Interviewer: What is the target, and where does the binder sit?

Designer: It is large ribosomal subunit protein uL22 from Planctomycetota. The site spans strands, a helix and a loop, mixing arginines and lysines with exposed phenylalanines. All structures and outcomes here are computed predictions, not measurements.

Interviewer: The target sequence is: MAKVRASHRFARISPTKVREFTKLVKGMTASDGLDQLRFMHNRGAKMLEKVLKSAVANAEDRGARNTGSLVIEEAFVDMGPKFKRVRPRGRGRADMIEKKFSHIHVALDAPEIS

The starting 70-residue minibinder is: SELEENIEMFISLITDIIDAFKDIIETLKRGNSEENRADVLDNFKDIADLMETAADVFEVIVELYEEALQ

A model of the two together, with the target as the first chain:
């Protein structure tokens, strides 16, 4: 039983903003997941759509047919690095810059690939 | 290495910037509705954040490389 994966590593978004969409599409077919994400005006949904499209393309490259019917077996987000930097502002002040990154993962169940 | 990780972060940020510009172009092709203008503005705001973050990451890359030359 083959799984076809894609990831977007170092995505500039906090994990909580993507997890709602990974939970939404898990268990859907790739076609249904893409349709759900396509009409959402949300950065997390757009990022997940990109990863899902990559997983479908990877399945096609490996010879899968009818890729829109493949089931999204895995969809999840790992916390990536927190980017931290102190930026001087003058008058003895400094700003803390803290930016969260995520790693977004998708796997399709592609039983006809071995 | 810490240098390689920051370069990967930078590449991801640049890729996301390019994708956001592509989204803007596609949205503009659909017409000039109020919803489309709001979506374009949201993408511009995302690009601004991505560019600021990319500049910060790039400065760290330079600092890491300078340290490696010592």
């Amino acid at each position: 039983m083959a799984k076809v994966r894609a990831s977007h590593r170092f995505a500039r978004i906090s994990p909580t903003k993507v997890r709602e969409f990974t939970k939404l599409v898990k268990g859907m077919t790739a076609s249904d997941g893409l349709d759900q994400l396509r009409f959402m005006h949300n950065r997390g949904a757009k990022m997940l759509e990109k990863v899902l499209k990559s997983a479908v393309a990877n399945a096609e490259d490996r010879g899968a047919r009818n890729t829109g019917s493949l089931v999204i077996e895995e969809a999840f987000v790992d916390m990536g690095p927190k980017f931290k930097r102190v930026r001087p502002r003058g008058r003895g002040r400094a700003d803390m810059i803290e930016k969260k990154f995520s790693h977004i993962h998708v796997a399709l169940d592609a039983p006809e690939i071995s | 290495s810490e240098l390689e990780e920051n370069i990967e972060m930078f590449i991801s940020l640049i890729t996301d910037i390019i994708d956001a510009f592509k989204d803007i172009i596609e949205t503009l092709k659909r017409g000039n509705s109020e919803e489309n203008r709001a979506d374009v503005l949201d993408n511009f705001k995302d690009i601004a954040d991505l560019m600021e973050t990319a500049a910060d990451v790039f400065e760290v890359i330079v600092e890491l490389y300078e340290e490696a030359l010592q």

What happens with the binder replacements D16->E and D42->E?

Designer: On the first helix, D16 hydrogen-bonds to target H8; D42, on the second, has no steady contact. Predicted affinity rises, making this variant the parent. E16 packs against target H8, R12 and M47, bonds to the R12 backbone and forms a salt bridge with R43. Its extra methylene probably supplies the reach, though the two replacements are not separated.

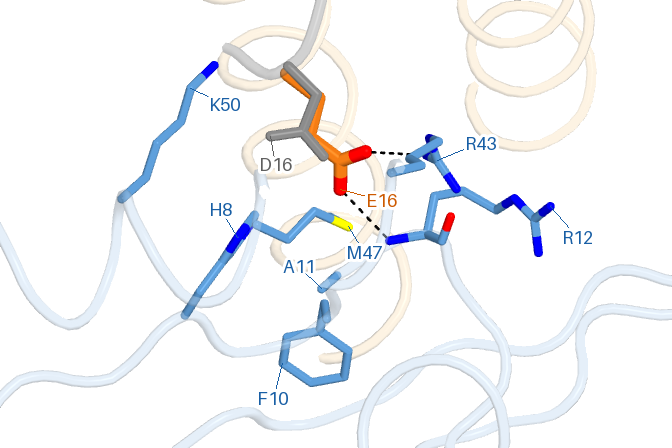
D16->E, with the old side chain gray, the new one orange, and target residues including H8, R12, R43 and M47 blue. In every panel, a dashed line is a polar contact in that particular model; only those that persist from model to model count as bonds in the text.

Interviewer: And E8->S, K22->E and A68->E?

Designer: E8 rests against target F10, while the others lack steady contacts. Predicted affinity rises, and all three carry forward. S8 still meets F10, so contacts don't explain the gain; a more negative binder may suit this basic site.

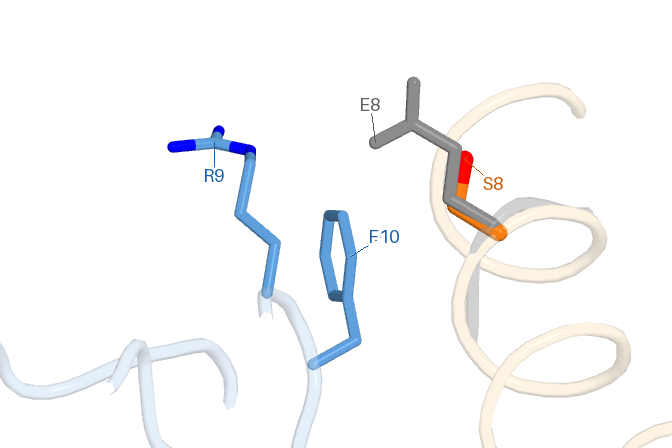
E8->S beside target R9 and F10.

Interviewer: What about S8->E, E16->D, N32->D and F44->L?

Designer: S8 touches target F10, and E16 reaches H8, R12, R43 and M47; the binder's loop residue N32 and second-helix F44 have no target partner. Predicted affinity falls sharply. E8 pairs with target R9, but D16 keeps only a bond to H8, suggesting the shorter acid cannot reach far enough.

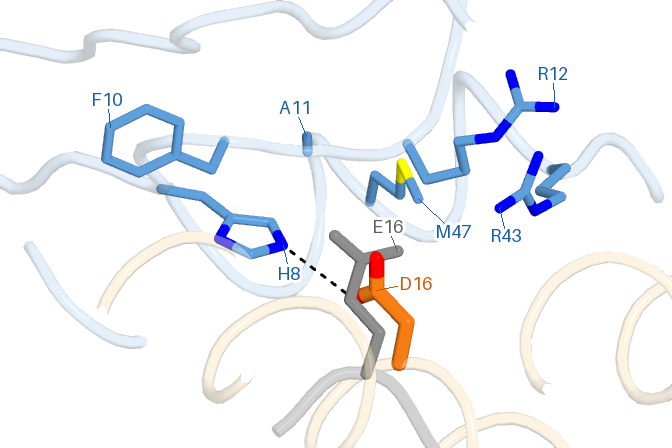
E16->D near target H8, R12, R43 and M47.

Interviewer: Suppose F44->L comes with A54->V?

Designer: Neither second-helix residue steadily touches the target. Predicted affinity falls. The new side chains make no contact either, and binder D56 stops packing against target R85. Altered packing within the binder could be responsible.

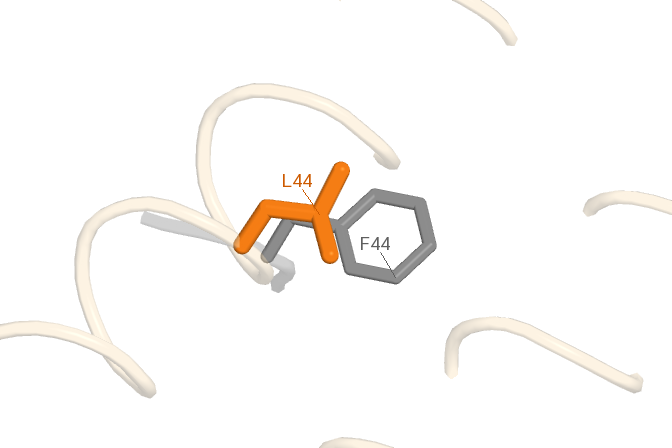
F44->L, with no target residue close enough to draw.

Interviewer: How do T53->V and E63->Y fare?

Designer: On the second helix, T53 grazes target R12, K99 and F101, and E63 forms a salt bridge with R85. There is a large fall in predicted affinity, with no reliable placement of the binder. Removing a hydroxyl and a charge beside basic residues may be the cause.

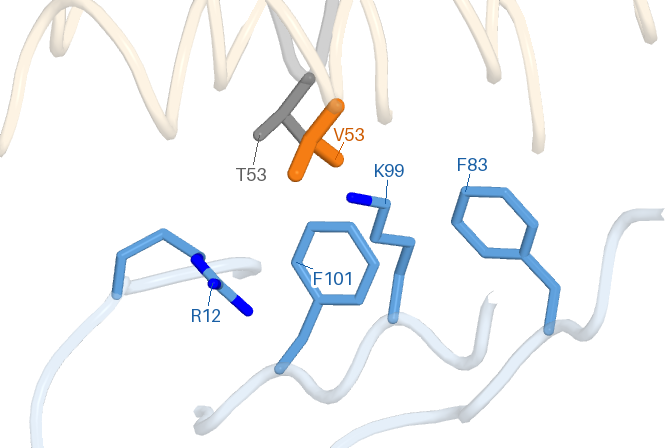
T53->V near target R12, F83, K99 and F101.

Interviewer: And S8->M with D39->Y?

Designer: S8 lies against target F10, and D39 brushes H41. Predicted affinity is essentially unchanged, so the parent stays. M8 also meets F10, while Y39 only skims target H41 and K46. The added bulk apparently finds little to grip.

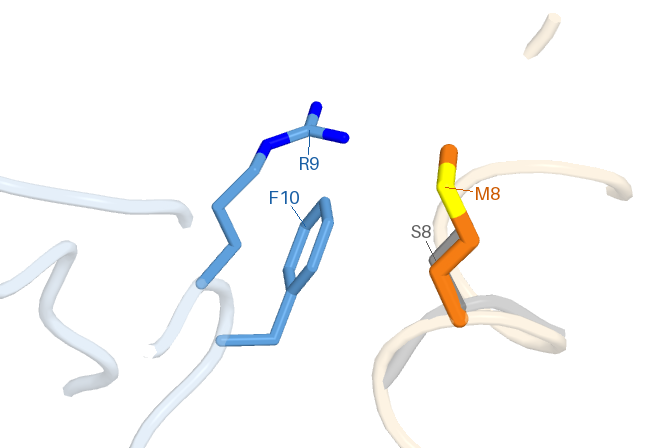
S8->M beside target R9 and F10.

Interviewer: What of S8->D, E35->K, D39->E and E63->S?

Designer: S8 meets target F10, E35 hydrogen-bonds to H41, D39 brushes H41, and E63 pairs with R85. Here predicted affinity falls. D8 retains F10, but K35 hardly reaches H41, and E39 and S63 have no steady partners. Losing the H41 and R85 bonds plausibly costs something, although salt bridges also rearrange elsewhere.

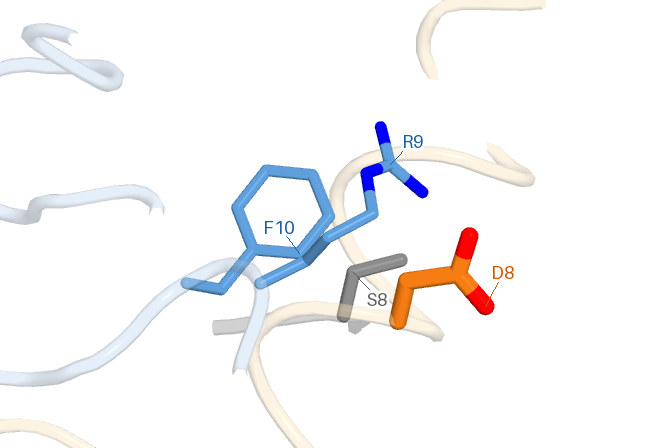
S8->D beside target R9 and F10.

Interviewer: What do D39->E, L50->F and A55->V do?

Designer: D39 lightly touches target H41, L50 leans on R12, and A55 has no steady contact. Predicted affinity falls steeply. F50 still meets only R12, E39 and V55 have no partners, and binder D23 loses its bridge to target K50, though other bridges form. Contacts give no clear explanation; perhaps branched valine suits the helix less than alanine does.

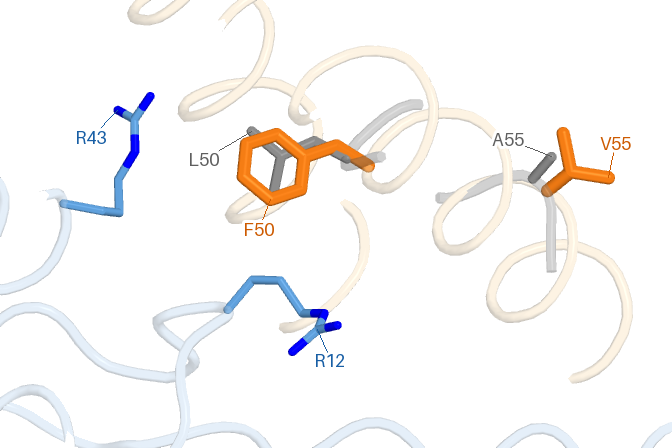
L50->F and A55->V with target R12 and R43.

Interviewer: And I25->E, E35->D, L50->F and F58->Y?

Designer: E35 bonds to target H41 and L50 rests on R12; I25 and F58 have no lasting contacts. Predicted affinity rises, and this becomes the parent. F50 now lies against target R12, R43 and M47, while binder D46 and D49 gain bridges to R43 and R12. D35 lets go of H41, and E16 gives up its R43 bridge and R12 packing. A broad ring can suit arginine and methionine neighbours, but the previous variant also had F50, so any benefit seems to depend on its company.

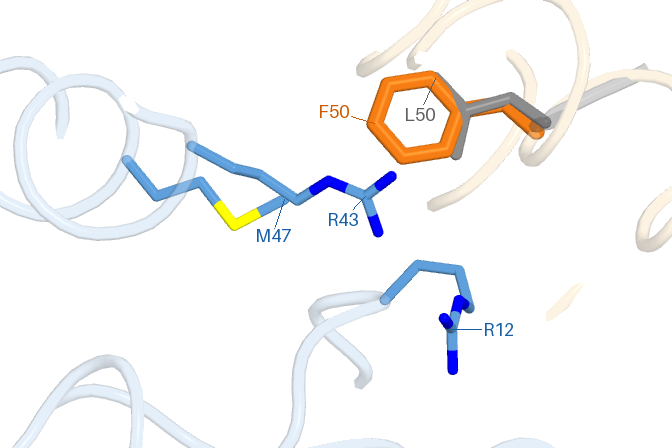
L50->F near target R12, R43 and M47.

Interviewer: What about L13->H and V60->A?

Designer: L13 sits against target R12 and F101, and V60 against F83 and R85. Predicted affinity falls a long way, and the binder's position becomes uncertain. A polar ring and a smaller side chain probably weaken these nonpolar patches.

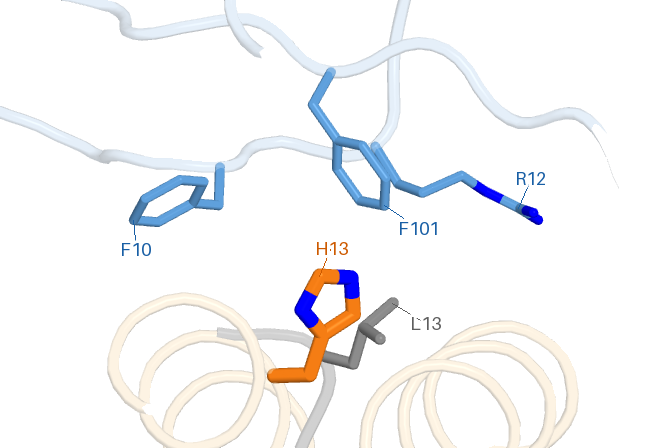
L13->H near target F10, R12 and F101.

Interviewer: Take L13->Q, E16->M, D19->W and T53->Q.

Designer: L13 touches target R12 and F101; E16 meets M47 and bonds to H8 and the R12 backbone. D19 touches target K50, and T53 meets R12 and F101 while bonding to K99. The fall in predicted affinity is large. Q13 makes only glancing contact, and M16 and Q53 pack without those hydrogen bonds. W19 adds contact with target H8, seemingly too little to compensate.

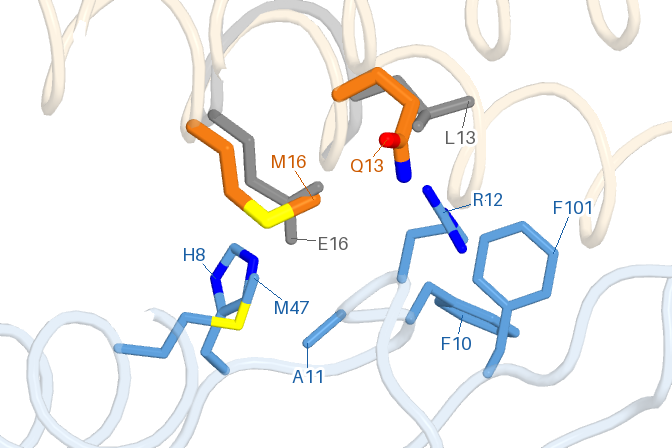
E16->M and L13->Q near target H8, R12, M47 and F101.

Interviewer: How about E2->L, E16->D, F50->L and V57->T?

Designer: E2 has no partner, E16 engages target H8, R12 and M47, F50 covers R12, R43 and M47, and V57 touches F83. Predicted affinity falls heavily. L2 stays free and T57 keeps F83, but D16 retains only H8 and L50 only R12. Both shortened side chains abandon target M47, which likely contributes.

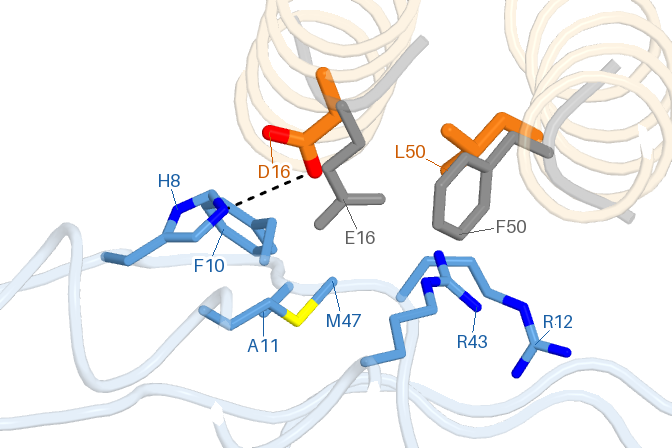
E16->D and F50->L near target H8, R12, R43 and M47.

Interviewer: And E16->H with T53->W?

Designer: Besides packing, E16 bonds to target H8 and the R12 backbone, and T53 to K99. Predicted affinity falls sharply, leaving no dependable model of the complex. Histidine may not reproduce glutamate's bonds, and tryptophan may crowd threonine's space.

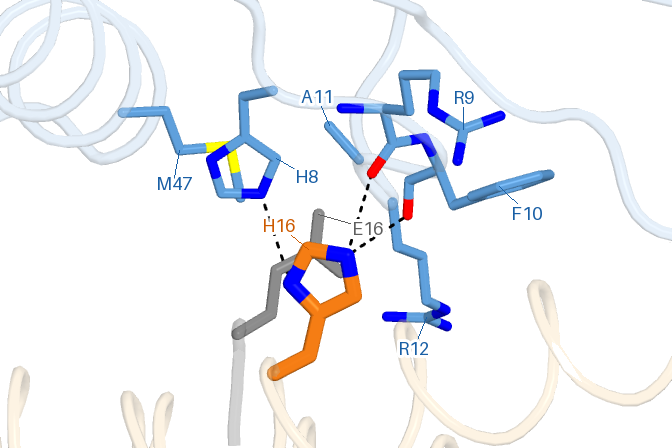
E16->H near target H8, R12 and M47.

Interviewer: What follows from E16->W, D23->T, N43->H and F50->I?

Designer: Between them, E16 and F50 cover target H8, R12, R43 and M47. Binder D23 pairs with target K50, and binder N43 bonds to target K46. Predicted affinity falls far below the parent's. W16 touches only M47, T23 loses K50, H43 meets K46 without bonding, and I50 just grazes R43. Lost polar bonds and thinner packing probably add up.

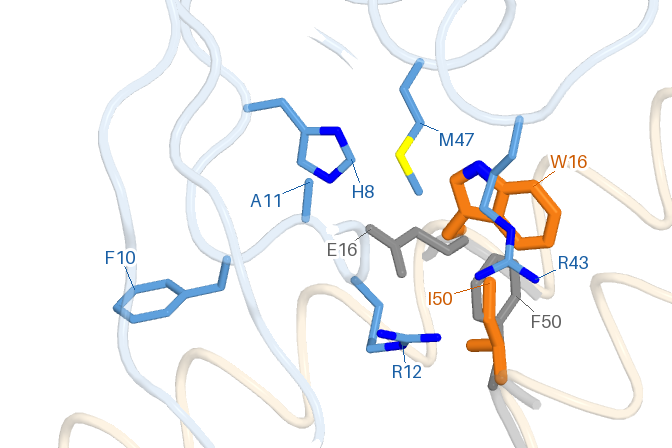
E16->W and F50->I near target H8, R12, R43 and M47.

Interviewer: What about D19->Q, D46->E and E59->Y?

Designer: D19 touches target K50, while D46 and E59 form salt bridges with R43 and R85. Predicted affinity falls greatly, and no trustworthy arrangement emerges. Removing acids that face basic residues may hurt, as may lengthening one that already reaches its partner.

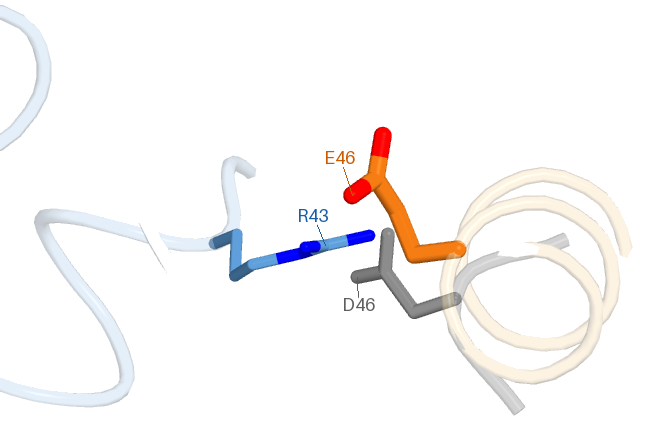
D46->E beside target R43, with the variant laid onto the parent's pose.

Interviewer: And N6->L, S12->M and E52->S?

Designer: N6 brushes target F83, S12 nestles against F10 and bonds to its backbone, and E52 bridges R87 and K99. This brings a steep fall in predicted affinity. L6 packs against F83 and M12 against target H8 and F10, but the backbone bond disappears, S52 offers only a hydrogen bond to K99, and binder E16 loses target M47. Extra nonpolar contact apparently cannot replace those interactions.

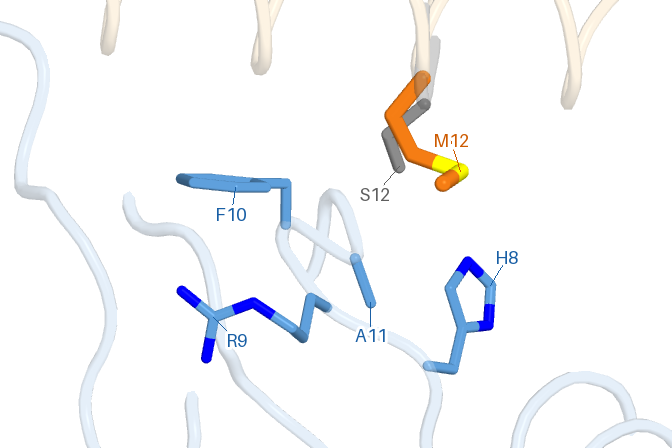
S12->M near target H8, R9, F10 and A11.

Interviewer: Which design comes out best overall?

Designer: The one carrying E8->S, D16->E, K22->E, I25->E, E35->D, D42->E, L50->F, F58->Y and A68->E, with predicted affinity far above the start's. Its sequence is: SELEENISMFISLITEIIDAFEDIEETLKRGNSEDNRADVLENFKDIADFMETAADVYEVIVELYEEELQ

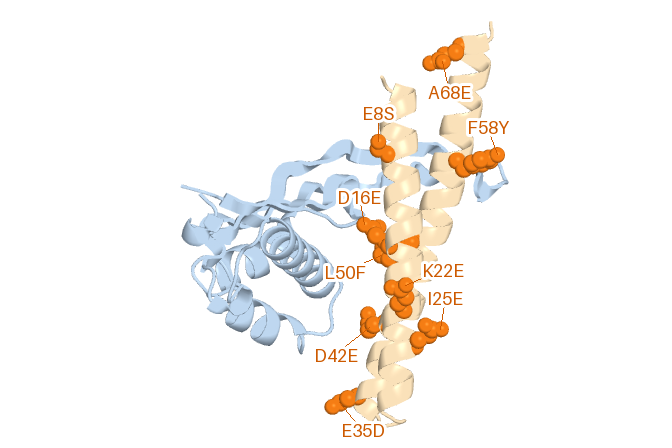
The final complex, with the target pale blue, the binder pale orange, and side chains that differ from the start as orange spheres.

Interviewer: So what does this target want from a binder?

Designer: The predictions favor nonpolar packing surrounded by well-placed acids, though grouped replacements leave individual contributions uncertain. On the first helix, they favor glutamate at 16, long enough to reach target M47 and the R12 backbone, and a small serine at 12 bonding to the target's F10 backbone. Nonpolar M9 and L13 cover target F10 and F101, while binder position 8 accepts serine or methionine.

On the second helix, they favor phenylalanine at 50 where it can span target R12, R43 and M47, a compact threonine at 53 bonding to K99, and valines at 57 and 60 against F83. Binder acids at 23, 39, 46, 49, 52, 56, 59 and 63 pair with the surrounding lysines and arginines.

They argue against shortening E16 or exchanging it for a ring or methionine, making L13 polar, enlarging S12 or T53, and stripping acids that face target R85, R87 or K50. Even replacements away from the interface call for care, since they too can lower predicted affinity.